# Shaping a minibinder against a DUF3060 protein

The starting design is a 63-residue minibinder that lays two helices across the strands of its target, a DUF3060 domain-containing protein from an Alphaproteobacteria bacterium.

Starting design: SLSFPTKQADRLNEYAPDLSDAEKIKILKKVIEENPDLSDEELSEKYSSPEAVKEVAERILSQ

Target: MARRASVFAAVLAGAAGMTAAAQASVNFAGTNSSFAGDCGGQDASLAGSGNAVTIRGDCRSLQIFGDGNRVLVDMAAGGSIKVYGSNNQVSWSSQGEVEVTTNGPGNTVSRAR

Folding the sequences together gives this model.
Amino acid sequence: MARRASVFAAVLAGAAGMTAAAQASVNFAGTNSSFAGDCGGQDASLAGSGNAVTIRGDCRSLQIFGDGNRVLVDMAAGGSIKVYGSNNQVSWSSQGEVEVTTNGPGNTVSRAR
Amino acid sequence: SLSFPTKQADRLNEYAPDLSDAEKIKILKKVIEENPDLSDEELSEKYSSPEAVKEVAERILSQ
């Protein structure tokens, strides 16, 4: 009777049902990694270098702190993109205007749709 | 308006890997707010060592 109950207490990382954020601001920090998320109409921030990042959900803001990142992002109309670093490639889509500010050399921020 | 946030992001990832992504982002934004007048070189000297990175992280996260 008791011999089975004690085993199930082990909760392991990587269990099924690990679902990334659905309706919250996105915060990603990584190096040479991939990330896909949904900002749920809120903010997205990326910190690190060499990352490939896809963010959906009509974000009101995107901030990038790093070098050599590739980012695909859905932006809300009237949103803003701020890039701090070098050699980042940002492709954004929006139903309207998006304000873009870049600091550093070699950044490419362009509208896909 | 310089490359400081990029170097500090890498330092946080390297020297404070136990912090969550949200905590690392909070620290970066706060450091920029607190040091509007310092150059990249000055900020790098102030926040480049593992000890300095951990100290600033602890201070900001305790606020």

On binder helix 1, P5 rests against target F65 and Y84, T6 against target G66 and D67, and A9 against target A47, while D10 hydrogen-bonds to target S49. On helix 2, D21 lies along target N27, F28 and A29 and bonds to the A29 backbone. Binder A22 touches target N27, and I25 covers target N27, S45 and A47. Binder L28, K29 and I32 gather around target F65, with K29 also bonding to target S45 and Q63.

All structures and binding changes here come from computer prediction, not from experiments. Each round swaps binder residues in the baseline, the best design so far.

## The helices and the loop between them

Problem 1: What comes of D to E at position 21 with L to Q at position 28, both in helix 2?

Solution: The variant is expected to be a much weaker binder. D21 bonds to the target A29 backbone and L28 touches target F65, but their replacements cannot be placed reliably. Either extra length at 21 or polarity beside the aromatic ring could be responsible.

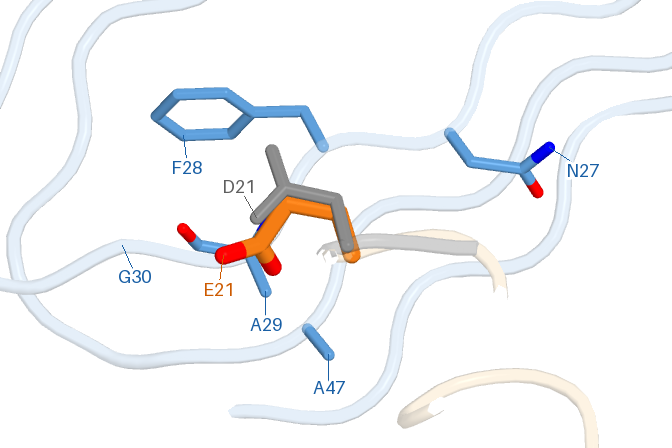
D to E at position 21, overlaid on the earlier pose, with the old side chain gray, the new one orange, and target residues including N27, F28 and A29 blue. Dashes in these pictures mark polar contacts in a single prediction; the text counts only contacts that most of the models share.

Problem 2: How does N to Y at position 13, in helix 1, fare with I to S at position 25, in helix 2?

Solution: The pair is expected to hurt badly. N13 only grazes the target, whereas I25 covers target N27, S45 and A47. No dependable pose emerges. Serine may leave that patch uncovered, though the tyrosine could also contribute.

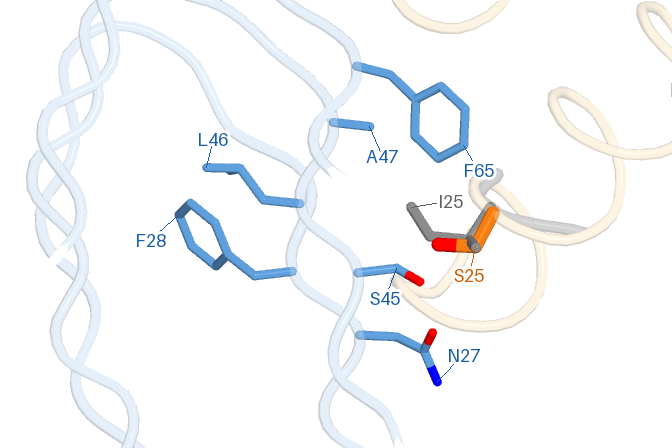
I to S at position 25, overlaid on the earlier pose, near target N27, S45 and A47.

Problem 3: What if helix 2 takes D to R at position 21 and I to T at position 32?

Solution: This design is expected to be a weaker binder. Its placement is uncertain, so new contacts are unknown. The swaps reverse a charge beside target A29 and shrink a hydrophobic partner of target F65, and either might matter.

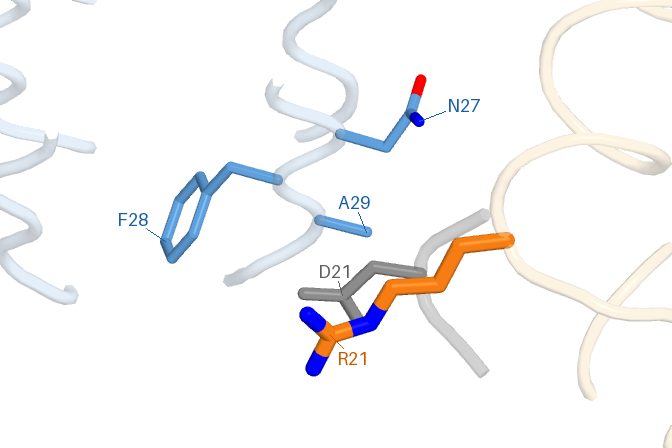
D to R at position 21, beside target N27, F28 and A29.

Problem 4: What does A to L at position 16, in the loop between these helices, do?

Solution: It is expected to help greatly, and L16 enters the baseline. Neither residue keeps steady contact with the target, so any effect is probably indirect. Binder S3 gains hydrogen bonds to target D67 and contact with target G85. Meanwhile, binder T6, A9 and L28 loosen from target G66, A47 and F65, respectively.

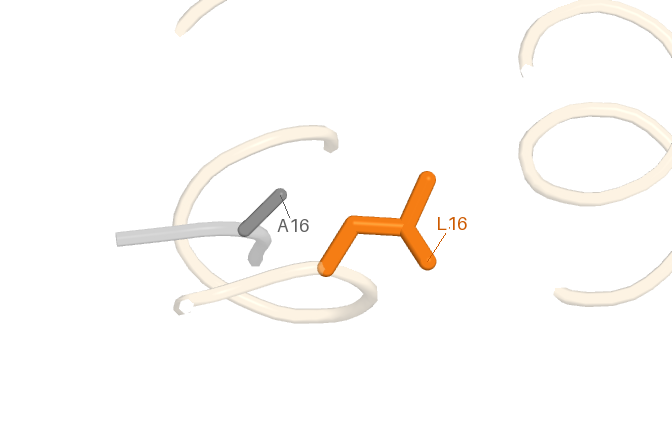
A to L at position 16, with no target residue near enough to show.

Problem 5: What follows from I to F at position 25, in helix 2?

Solution: Much weaker binding is expected. Isoleucine fits against target N27, S45 and A47, while the phenylalanine variant has no trustworthy pose. Both are hydrophobic, which suggests that the ring is too bulky for this spot on the strands.

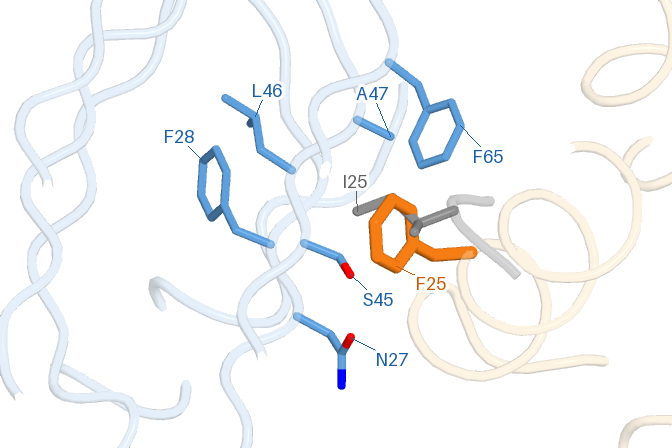
I to F at position 25, near target N27, S45, A47 and F65.

## The N-terminal end and the face of helix 2

Problem 6: How does S to N at position 3, in the N-terminal loop, affect binding?

Solution: The swap is expected to hurt considerably. Serine bonds to target D67 and nestles against G85, but asparagine only brushes target S86. The binder shifts, and its T6 loses a bond to target D67. The longer amide probably cannot reproduce serine's geometry.

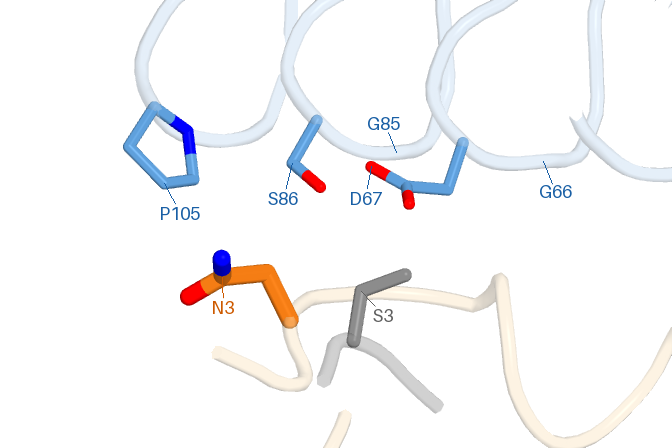
S to N at position 3, near target D67, G85 and S86.

Problem 7: What about L to M at position 2, in that loop, with D to E at position 21?

Solution: The result is expected to be a far weaker binder. Position 2 skims target D67 either way. E21 still touches target A29 but loses the backbone bond and the contact with target F28. Glutamate's extra length is a plausible cause, although this round does not isolate it.

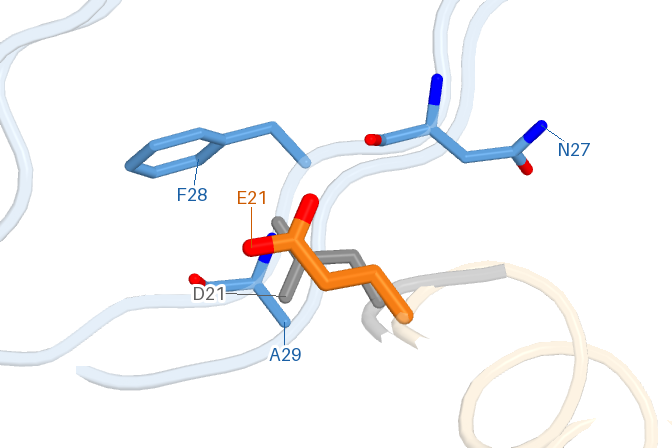
D to E at position 21, beside target N27, F28 and A29.

Problem 8: What happens with S to A at position 3 and I to E at position 32?

Solution: Together they are expected to hurt severely. Alanine has no hydroxyl and gives up serine's contacts with target D67 and G85. I32 now touches target F65 and Y84, whereas E32 keeps only Y84. The pose moves, and binder T6 loses its bonds to target D67. Either swap could be responsible.

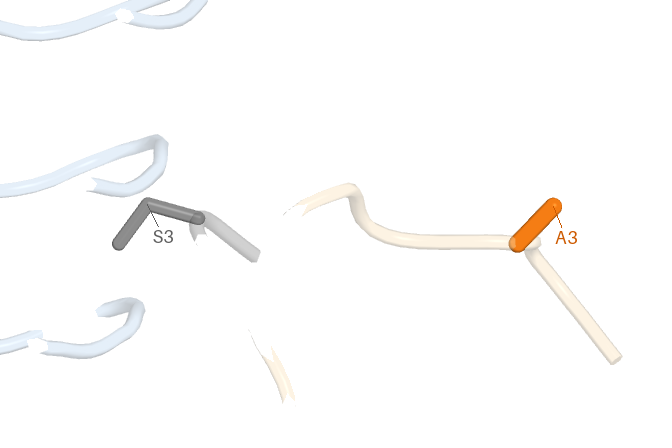
S to A at position 3, with the old binder overlaid on the new pose and no target residue near enough to show.

Problem 9: What is the effect of K to Y at position 29, in helix 2?

Solution: This variant is expected to be a much weaker binder. Tyrosine lies against target Q63 and F65 but lacks lysine's hydrogen bond to Q63. The site may prefer a flexible, positively charged side chain to a rigid ring.

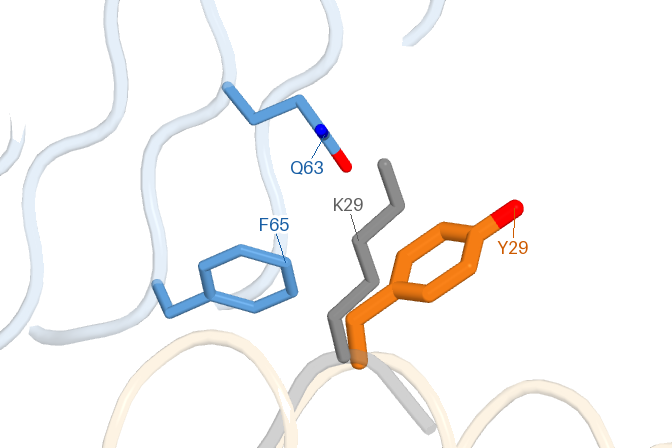
K to Y at position 29, beside target Q63 and F65.

Problem 10: How do the neighboring swaps D to G at position 21 and A to Q at position 22 fare?

Solution: They are expected to hurt a great deal. Glycine loses the bond to the target A29 backbone, and glutamine scarcely meets target N27, where alanine sits snugly. Binder S3 also lets go of target D67 and G85. Glycine may loosen the helix, or glutamine may fit poorly.

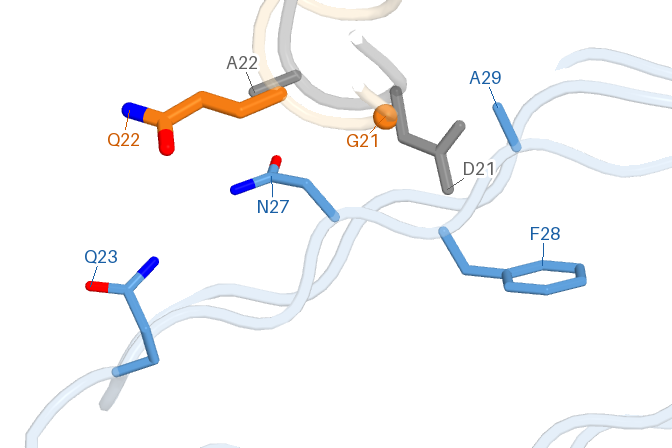
D to G at position 21 and A to Q at position 22, near target N27, F28 and A29.

Problem 11: What results from P to A at position 5, in helix 1, plus I to Y at position 25?

Solution: A far weaker binder is expected. P5 normally meets target F65 and Y84, and I25 meets target N27, S45 and A47, but this variant has no reliable placement. Crowding by the tyrosine would agree with round 5, though losing proline may also count.

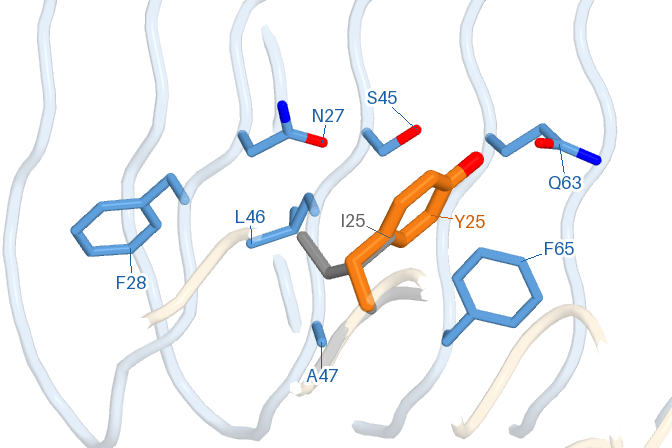
I to Y at position 25, overlaid on the earlier pose, near target N27, S45, A47 and F65.

Problem 12: What does S to Y at position 3 do on its own?

Solution: It is expected to hurt heavily. Tyrosine finds no lasting contact to replace serine's with target D67 and G85. The binder shifts, and its T6 loses a bond to the target D67 backbone. A hydroxyl seems useful here only on a short side chain.

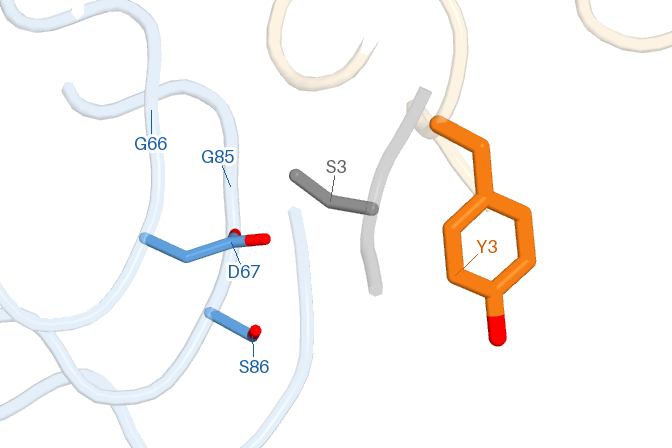
S to Y at position 3, near target G66, D67, G85 and S86.

## Helix positions across the target strands

Problem 13: What if helix 2 takes L to I at position 28 and K to R at position 29?

Solution: The design is expected to be a stronger binder, and both swaps join the baseline. I28 rests on target F65, which L28 only grazes by this stage. R29 keeps lysine's contact with F65 without the bond to target Q63, and binder I25 extends its contacts to target L46 and F65. Closer hydrophobic packing may explain the gain, but neither swap can take the credit alone.

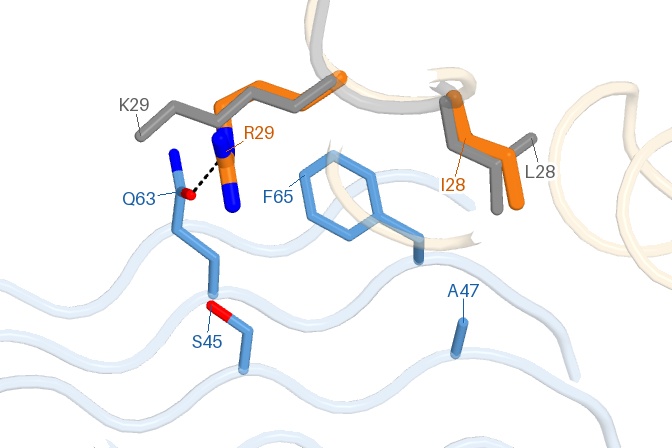
L to I at position 28 and K to R at position 29, near target S45, A47, Q63 and F65.

Problem 14: How does D to K at position 10, in helix 1, turn out?

Solution: The swap is expected to hurt sharply. Aspartate now only brushes target T31, and lysine makes no steady contact. Charge reversal may matter, but the contacts do not explain the result.

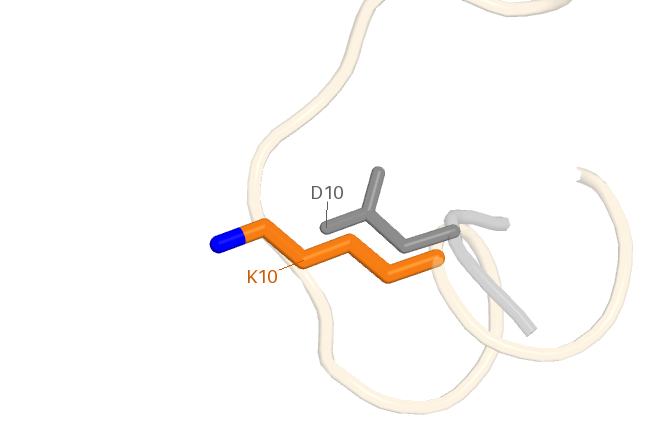
D to K at position 10, with the old binder overlaid on the new pose and no target residue near enough to show.

Problem 15: What comes of A to D at position 22, in helix 2?

Solution: The variant is expected to be a much weaker binder. Aspartate keeps alanine's contact with target N27 and even adds a hydrogen bond, but binder I25 loses touch with target F65. Fitting a larger, charged group here may cost more than the bond returns.

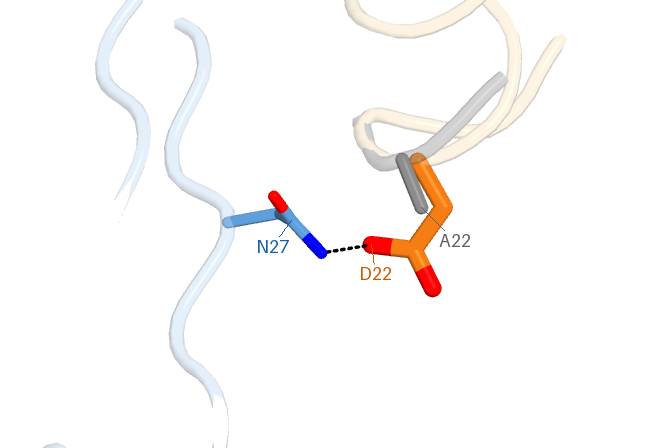
A to D at position 22, beside target N27.

Problem 16: And A to E at position 22 with R to L at position 29?

Solution: This pair is expected to hurt greatly. The baseline residues touch target N27 and F65, respectively, while the variant's pose is too uncertain to read. An acid at 22 echoes round 15, but losing the positive charge at 29 could also contribute.

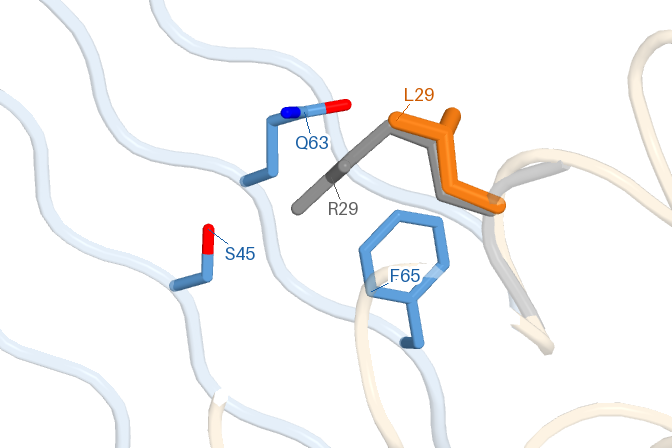
R to L at position 29, near target S45, Q63 and F65.

Problem 17: What follows from P to H at position 5?

Solution: Binding is expected to be far weaker. Histidine touches target F65 and Y84 as proline does, and binder D10 gains a bond to target T31, yet binder I32 loses target Y84. Compact proline may leave room for both helices to share these aromatic rings.

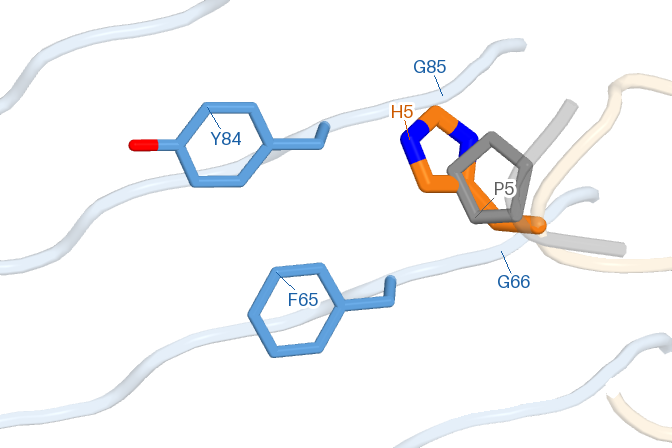
P to H at position 5, near target F65 and Y84.

Problem 18: How does I to V at position 25 fare with R to Y at position 29?

Solution: The combination is expected to hurt badly. I25 spans target N27, S45, L46, A47 and F65, and R29 leans on that same ring, but the variant cannot be positioned with confidence. Valine may reach less far, and round 9 already suggests that tyrosine suits position 29 poorly.

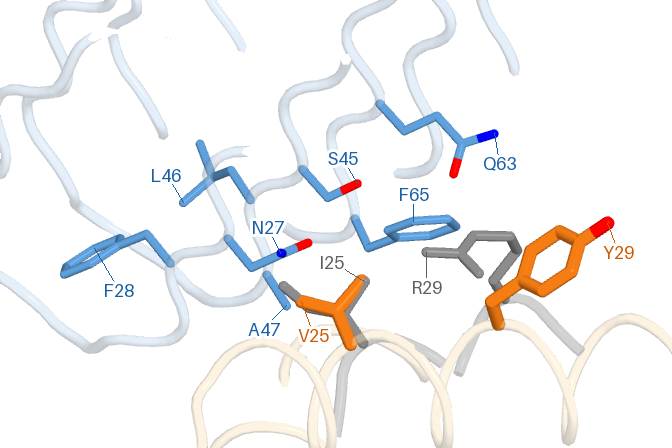
I to V at position 25 and R to Y at position 29, near target N27, S45, A47, Q63 and F65.

## The whole interface

The best design overall comes from round 13 and carries A to L at position 16, L to I at position 28 and K to R at position 29. It is expected to be a much stronger binder than the start, and its interface is predicted with confidence.

Final design: SLSFPTKQADRLNEYLPDLSDAEKIKIIRKVIEENPDLSDEELSEKYSSPEAVKEVAERILSQ

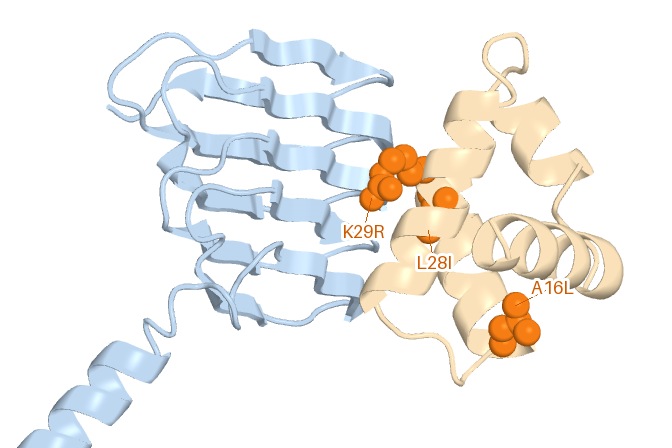
The final complex, with the target pale blue, the binder pale orange and the side chains that differ from the start as orange spheres.

The predictions favor a hydrophobic center in which binder P5, I25, I28 and I32 surround target F65, with P5 and I32 also reaching target Y84 and a long, positive side chain alongside at 29. At one edge they favor small hydroxyl residues, S3 and T6, bonding to target D67. At the other they favor D21 bonding to the target A29 backbone and a small alanine at 22 against target N27. Leucine at 16 and aspartate at 10 are preferred despite little or no direct contact.

Single swaps argue against larger residues at 3, histidine at 5, lysine at 10, aspartate at 22, and aromatic rings at 25 or 29. The case for keeping D21 and I32 rests on paired swaps and is less certain. Overall, the predictions favor side chains that fit closely against the strands over ones that simply add bulk or another hydrogen bond.